Researcher: The target is an Arm DNA-binding domain-containing protein from Bacillota: MKAEKDLKTGKWLIQYRYTDWQGNRKKSTKRGFNTKREAEEWLRQFLLSQSCDFNMKFSNFIDLYFKDCEARLKRNMVLNKKYIVDLKILPYFGNKKMNEITPANIREWQNILIGKGYEPTYLKTINNQLTAIFNHAMNLYGLQSNHCHKVGSGPMSRIRTN

The starting nanobody, numbered sequentially along its chain, is: EVQLLESGGGEVQPGGSLRLSCAASGFSSSDYSMSWYRQAPGKQREWVSIIYSLGVTNYAESVKGRFTISRDNAKNTLYLQMSSLRAEDTAVYYCARAEKIDLDDPRPKPDYWGQGTLVTVKP

Structure prediction before any mutation:
């Protein structure tokens, strides 16, 4: 069921279920929304954050990421992103869970790419795609930190062709 | 249990077309890179085409422009649309699931294979 108007206050409320940190299913109510749309959008974002919080594989999150990209970006930009993600990112990260990816994993992945001898600007482009994916997760689905920011892109950004 | 079941092979005249199918079960094909290989009589199995999990595709030079790989995620089925067929395309065609990809090598080694479907292009 969607949001309901509280006739006593004129504000909107919405009931929802969530899984707590112990794995228990809980029920709660969020109140005080000015509009039905605000209540429904809050719940949509909350449910998305619950689906991303713990055991979601990186590859599954990528499907959500590209559904958004396809709605917002030109086709050529989406195809370029898919190429990098399919060939440079998913082979390392695809089976890892979002909440288990560490700065050490990201450093190892960067070192592998550096060892392949790509041009420094291409390495930066690849790394920026991973950063964008994690920023999307943080901003829209509640992932608590972007691991790419913790590692930095220093070695990749400093590699230059002479 | 992982299973790959090819169909759609048969006899065709030069210049003709066939569509091969590969029904996948026991896993979601969209989570993997999926590929087609072929083996002509007396030759080693050779890579034909690959589709990665996000739909990026690649082809062997010998089939580029003539073959199209695609996937229907709802049906968990891989396809190979073959056109402008030539006698040298005669082979048993195999569907394969990739085990792992090297970040520089777009042709990962398969970990599961189908039984194959025969394509014969009459001279």
């Amino acid at each position: 069921m969607k949001a309901e108007k509280d006739l006593k206050t004129g504000k909107w409320l919405i009931q929802y279920r969530y899984t707590d940190w112990q794995g228990n299913r809980k029920k709660s109510t969020k109140r005080g929304f000015n509009t039905k749309r605000e209540a429904e959008e809050w719940l949509r974002q909350f449910l998305l954050s619950q689906s991303c919080d713990f055991n979601m594989k990186f590859s599954n999150f990528i499907d959500l990421y590209f559904k958004d990209c396809e709605a917002r970006l030109k086709r050529n930009m989406v195809l370029n992103k898919k190429y990098i993600v399919d060939l440079k990112i998913l082979p390392y990260f695809g089976n890892k869970k979002m909440n288990e990816i560490t700065p050490a994993n990201i450093r190892e992945w960067q070192n592998i790419l550096i060892g392949k001898g790509y041009e420094p600007t291409y390495l930066k482009t690849i790394n920026n795609q991973l950063t964008a994916i994690f920023n999307h997760a943080m901003n829209l689905y509640g992932l608590q930190s972007n691991h790419c920011h913790k590692v930095g892109s220093g070695p990749m950004s400093r590699i230059r062709t002479n | 249990e992982v299973q790959l079941l090819e169909s759609g092979g048969g006899e065709v005249q030069p210049g003709g077309s066939l569509r091969l199918s590969c029904a996948a079960s026991g896993f979601s094909s969209s989570d993997y890179s999926m590929s087609w290989y072929r083996q002509a009589p007396g030759k080693q199995r050779e890579w034909v085409s690959i589709i990665y999990s996000l739909g990026v595709t690649n082809y062997a030079e010998s089939v580029k422009g003539r073959f199209t790989i695609s996937r229907d995620n709802a049906k968990n089925t891989l396809y190979l649309q073959m056109s402008s067929l030539r006698a040298e395309d005669t082979a048993v065609y195999y569907c394969a699931r990739a085990e792992k990809i090297d970040l520089d090598d777009p042709r990962p080694k398969p970990d599961y294979w189908g039984q194959g479907t025969l394509v014969t292009v009459k001279p």

Modeller: All structures and binding effects here are computed, not measured.

Researcher: What does Leu54 to Asn do in the binder's CDR2?

Modeller: Predicted affinity is lower. Leucine nestles among target Ile62, Phe66, Lys82, Val85, Asp86 and Leu90, whereas the asparagine candidate has no reliable placement. A polar amide probably suits this largely hydrophobic pocket poorly.

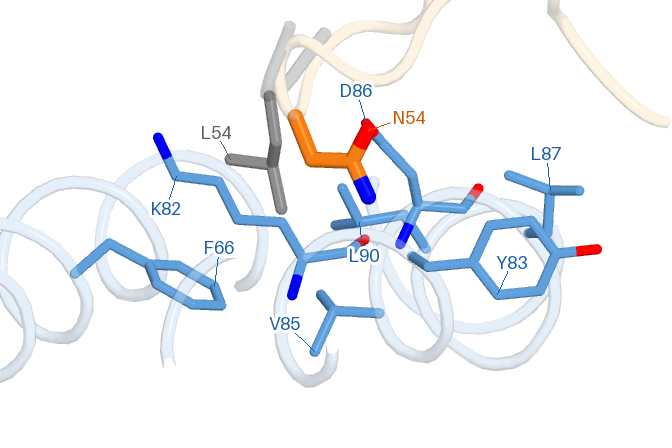
Binder Leu54 (gray) to Asn (orange), overlaid on the earlier pose, with target residues including Phe66, Val85 and Leu90 in blue. Each close-up shows one of several predicted models, with close polar atoms joined by dashes; the text follows the consensus of the predictions, so the two can differ.

Researcher: And Leu54 to Tyr?

Modeller: That also lowers predicted affinity, and the binding mode becomes uncertain. Tyrosine offers hydrophobic surface, but its rigid ring may be too large for the space leucine fills.

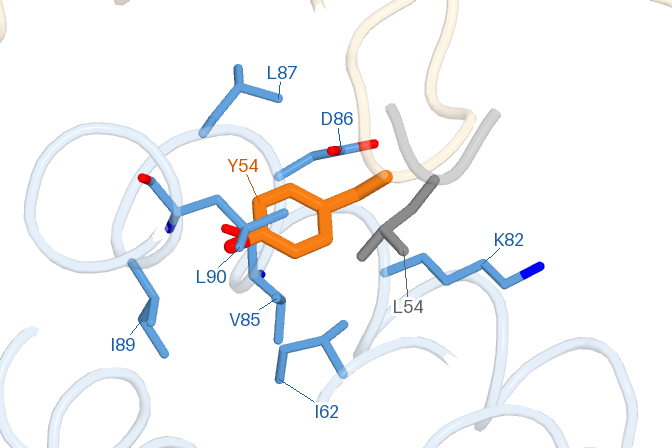
Leu54 to Tyr, overlaid near target Ile62, Val85 and Leu90.

Researcher: What about Asp31 to Trp in CDR1?

Modeller: This candidate has lower predicted affinity. The aspartate only grazes target Asn60, and tryptophan cannot be placed with confidence, so the contacts leave the loss unexplained.

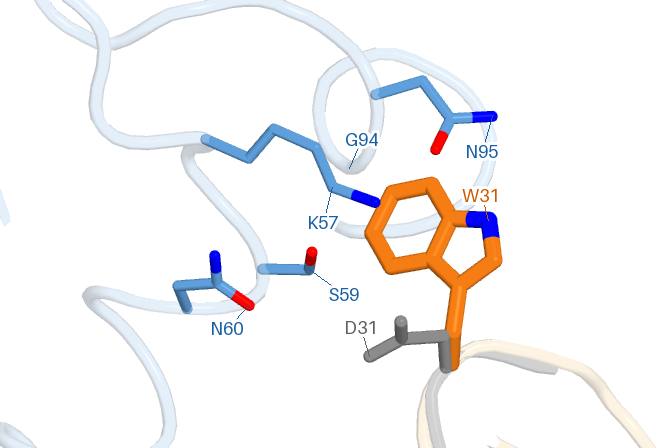
Asp31 to Trp, overlaid near target Lys57, Ser59 and Asn60.

Researcher: Ser29 to Phe, in the same loop?

Modeller: Predicted affinity is about unchanged. Serine makes no lasting target contact, and phenylalanine has no dependable pose to suggest a new one. The starting design remains the incumbent.

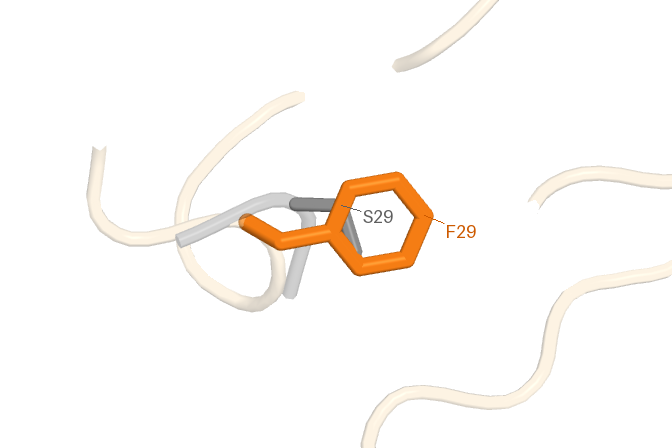
Ser29 to Phe, with no target residue close enough to draw.

Researcher: How does Asp102 to Glu fare in CDR3?

Modeller: It comes out lower in predicted affinity. The aspartate has no steady partner on the target and the candidate's pose is unresolved, so the cause is unclear.

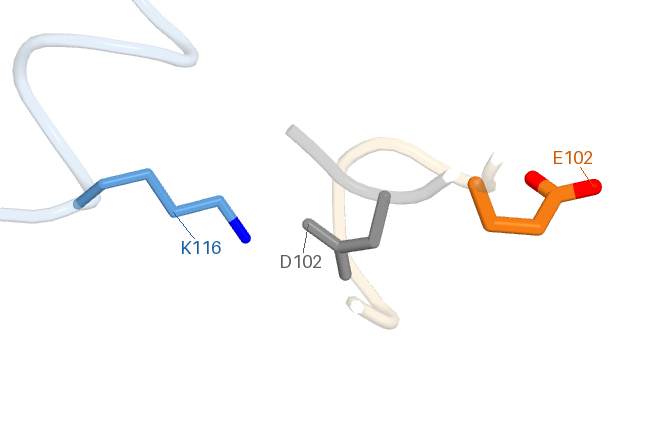
Asp102 to Glu, overlaid near target Lys116.

Researcher: And next door, Leu103 to Ile?

Modeller: Predicted affinity is higher, making this the incumbent. Leucine rests against target Lys88, Pro91, Ile112 and Leu113. Isoleucine keeps Lys88 and Ile112, trades the others for Trp109, and adds a backbone hydrogen bond to target Lys116. Binder Asp104 also gains a backbone-to-backbone hydrogen bond with target Leu87, plus packing and a salt bridge with Lys88. Branching nearer the backbone may reseat the loop while keeping it hydrophobic.

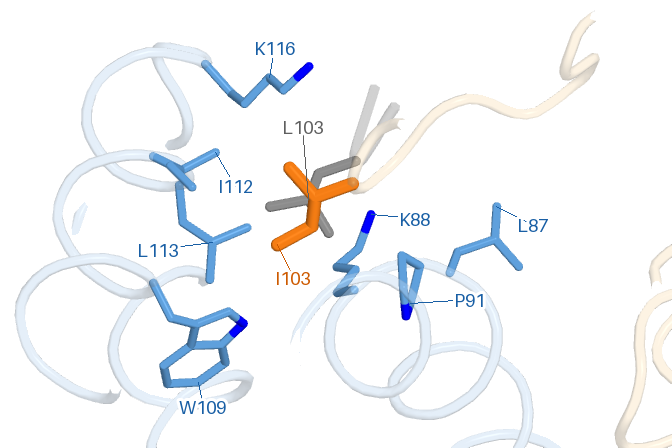
Leu103 to Ile among target Lys88, Trp109, Ile112 and Lys116.

Researcher: With Ile103 carried forward, what does Tyr52 to Trp do in CDR2?

Modeller: It leaves predicted affinity far lower. Tyrosine lies against target Asp86 and Leu87, while tryptophan yields no trustworthy arrangement. Its fused rings may not fit against that helix.

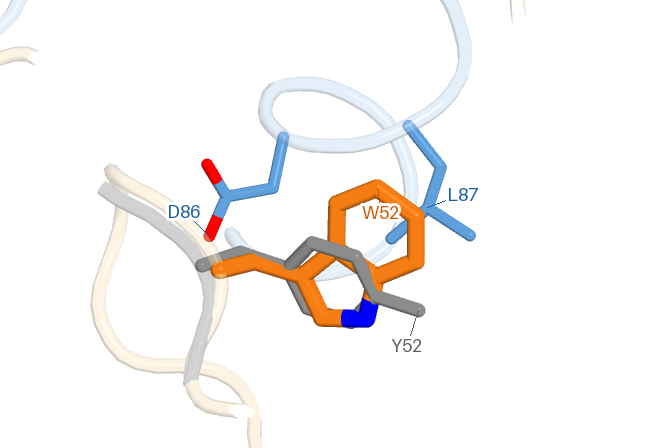
Tyr52 to Trp, overlaid near target Asp86 and Leu87.

Researcher: What about Leu54 to Ile?

Modeller: Predicted affinity is far lower, with no settled pose. Isoleucine matches leucine in size and oiliness, so the pocket lined by target Ile62, Phe66 and Val85 appears to select for shape too.

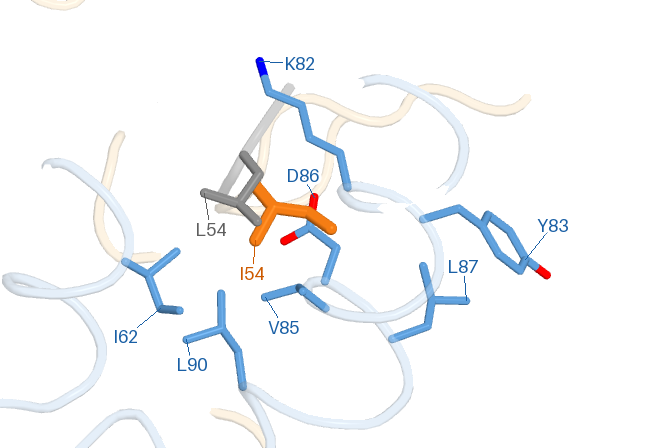
Leu54 to Ile, overlaid near target Ile62, Val85 and Leu90.

Researcher: And Leu54 to Gln?

Modeller: Again predicted affinity is much lower, and placement is doubtful. Glutamine has more reach than asparagine, but burying its amide in leucine's hydrophobic surroundings is probably costly.

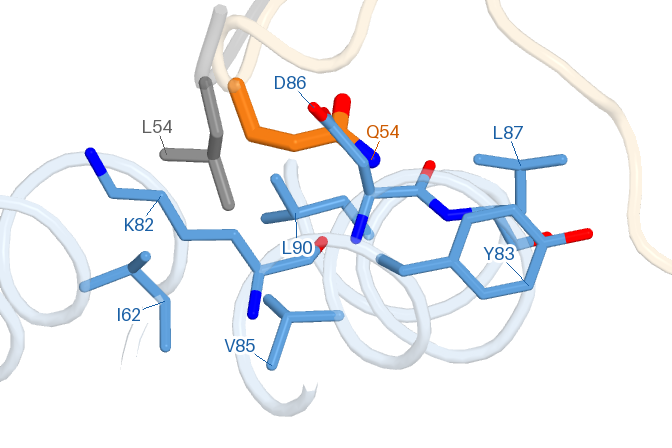
Leu54 to Gln, overlaid near target Ile62, Val85 and Asp86.

Researcher: Further along CDR2, how does Val56 to Glu compare?

Modeller: Its predicted affinity is far lower than the incumbent's. Valine sits against target Lys82, Tyr83 and Asp86. Glutamate has no reliable pose, but repulsion from Asp86 could outweigh any attraction to Lys82.

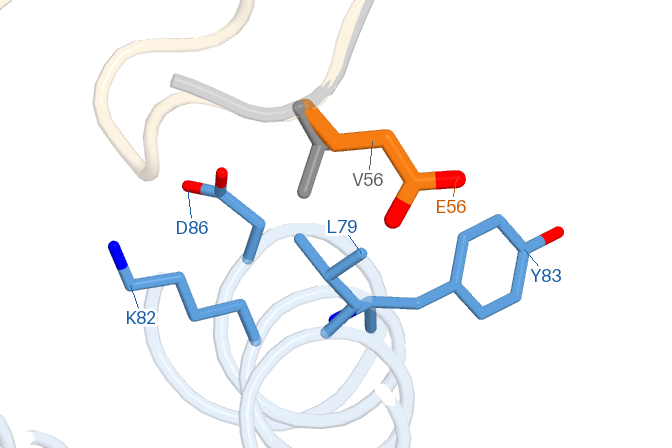
Val56 to Glu, overlaid near target Lys82, Tyr83 and Asp86.

Researcher: And Val56 to Leu?

Modeller: That too gives far lower predicted affinity and an uncertain complex. Hydrophobicity alone seems insufficient, and valine's compact shape may fit better beside target Lys82 and Tyr83.

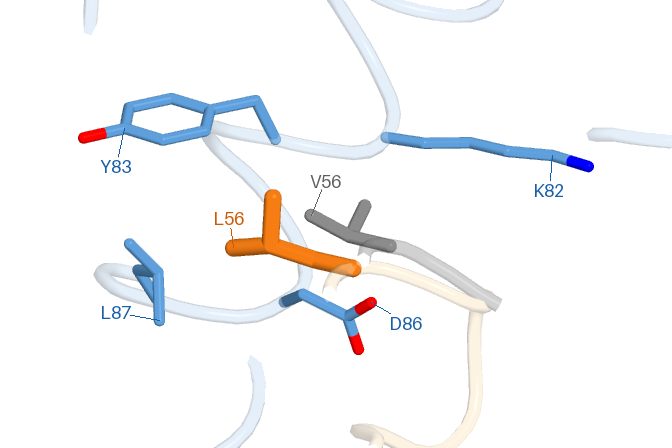
Val56 to Leu beside target Lys82, Tyr83, Asp86 and Leu87.

Researcher: Back in CDR3, what follows from Ile103 to Asp?

Modeller: Much lower predicted affinity, with no convincing pose. Isoleucine covers target Lys88, Trp109 and Ile112. A short carboxylate would likely give up that packing and be expensive to strip of water.

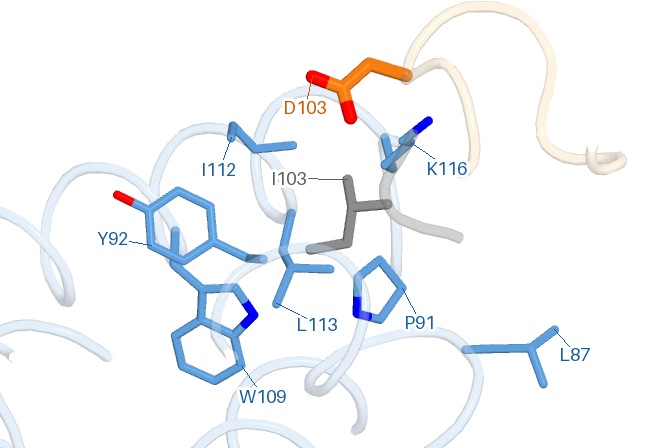
Ile103 to Asp, overlaid near target Trp109, Ile112 and Lys116.

Researcher: What about Ile103 to Trp?

Modeller: Predicted affinity is far lower here as well. The geometry is unresolved, but the broad indole may crowd the space between the target helices bearing Lys88 and Ile112.

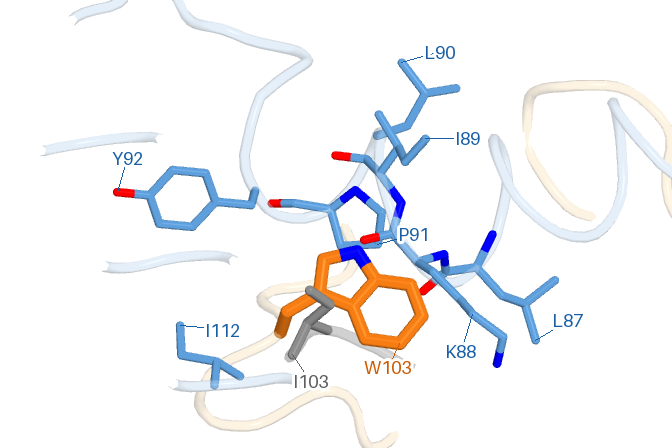
Ile103 to Trp, overlaid near target Lys88, Pro91 and Ile112.

Researcher: What does Gly55 to Tyr do in CDR2?

Modeller: It lowers predicted affinity. Glycine just brushes target Asp86, and tyrosine's placement is uncertain. The loop may need glycine's small size or backbone freedom to seat binder Leu54 and Val56.

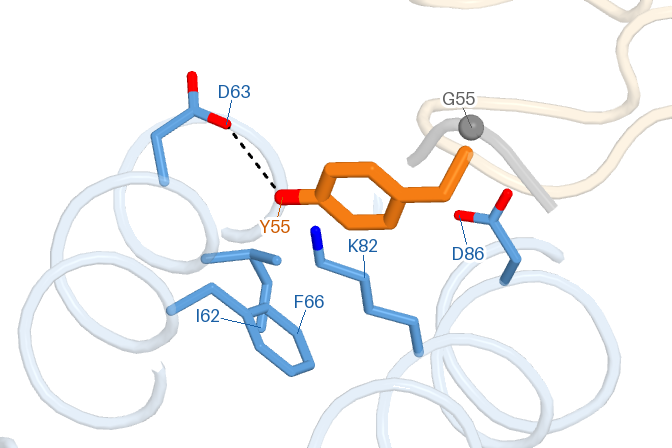
Gly55 to Tyr near target Phe66, Lys82 and Asp86.

Researcher: And Asp102 to Glu, now with Ile103 beside it?

Modeller: Predicted affinity is far higher, and this candidate becomes the incumbent. Either acid only skims target Pro91, but the neighbours change: binder Ile101 and Ile103 now pack against Pro91, and Ile103 also against target Lys116. The benefit therefore looks indirect, perhaps through loop shape. The same edit is unfavorable beside Leu103, so its effect depends on the neighbouring residue.

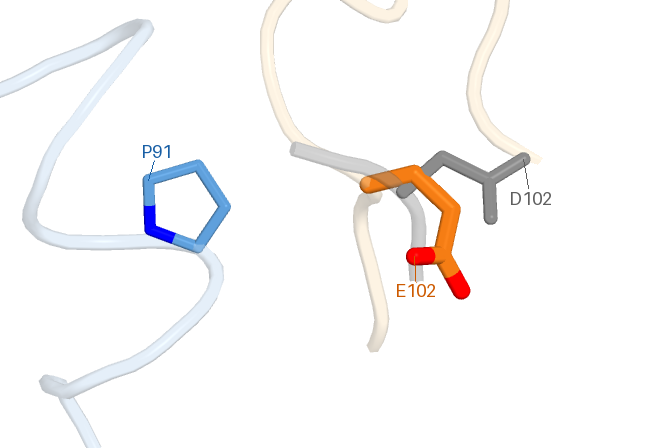
Asp102 to Glu beside target Pro91.

Researcher: Keeping Glu102, how does Ile103 to Ser fare?

Modeller: It has far lower predicted affinity and no well-defined pose. The incumbent's isoleucine spans target Lys88, Pro91, Ile112, Leu113 and Lys116. Serine is presumably too small and polar to cover that patch.

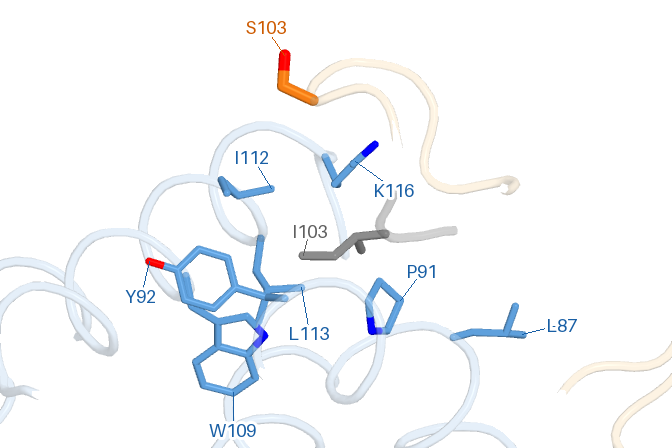
Ile103 to Ser, overlaid near target Pro91, Ile112 and Leu113.

Researcher: What about Val56 to His?

Modeller: Predicted affinity is lower. Histidine retains valine's packing against target Tyr83 and Asp86 and the backbone hydrogen bond to Asp86, but exchanges Lys82 for Leu87. A flat, polar ring apparently fits this surface less well.

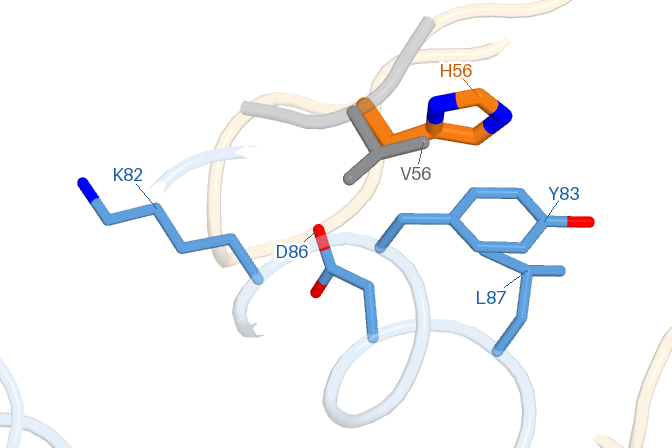
Val56 to His beside target Lys82, Tyr83, Asp86 and Leu87.

Researcher: And Ser53 to Arg in CDR2?

Modeller: Higher predicted affinity makes this the new incumbent. Serine hydrogen-bonds to target Asp86. Arginine holds Asp86 through its backbone, while forming a salt bridge with target Asp63, hydrogen-bonding to the backbone of Ser59, and lying against Ser59 and Leu90. Binder Val56 also picks up target Leu87. Arginine's length and positive charge plausibly recruit partners beyond serine's reach.

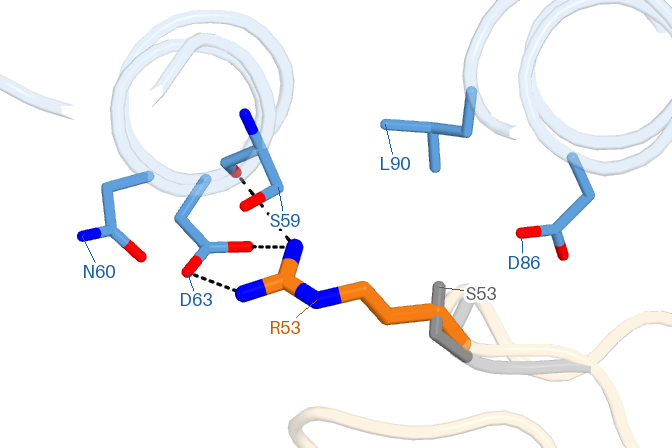
Ser53 to Arg among target Ser59, Asp63, Asp86 and Leu90.

Researcher: Which design comes out best overall?

Modeller: The one combining Ser53 to Arg, Asp102 to Glu and Leu103 to Ile, with a confidently modelled interface and far higher predicted affinity than the start: EVQLLESGGGEVQPGGSLRLSCAASGFSSSDYSMSWYRQAPGKQREWVSIIYRLGVTNYAESVKGRFTISRDNAKNTLYLQMSSLRAEDTAVYYCARAEKIEIDDPRPKPDYWGQGTLVTVKP

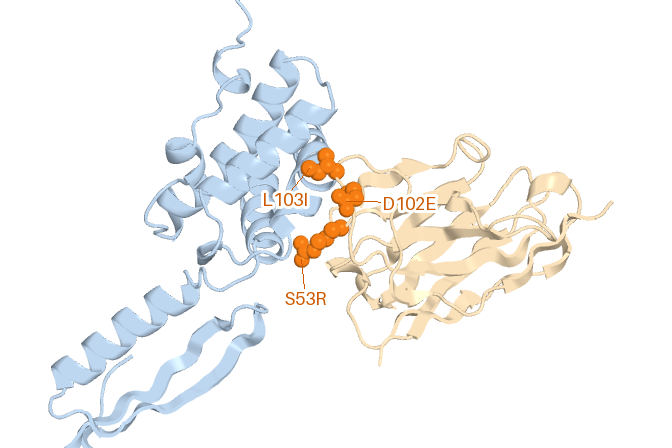
The final complex, with the target pale blue, the binder pale orange and side chains that differ from the start as orange spheres.

Researcher: What does this target want from a binder?

Modeller: The predictions favor closely fitted aliphatic anchors bordered by polar contacts. In CDR2, that means Leu54 in the pocket around target Ile62, Phe66 and Val85, with Tyr52, Gly55 and compact Val56 alongside. The backbone of binder residues 53 to 56 hydrogen-bonds to target Asp86, and a long, positive Arg53 reaches target Asp63.

In CDR3, they favor Ile103 against target Pro91, Ile112 and Leu113, with Glu102 when that isoleucine is present. Binder Ile101 adds packing on Pro91, while acidic Asp104 pairs with target Lys88 and hydrogen-bonds to target Tyr118.

They disfavor polar or acidic replacements at binder positions 54, 56 and 103, and larger aromatics at 31, 52, 54, 55 and 103. Even isomers differ: position 54 prefers leucine to isoleucine, and position 103 the reverse.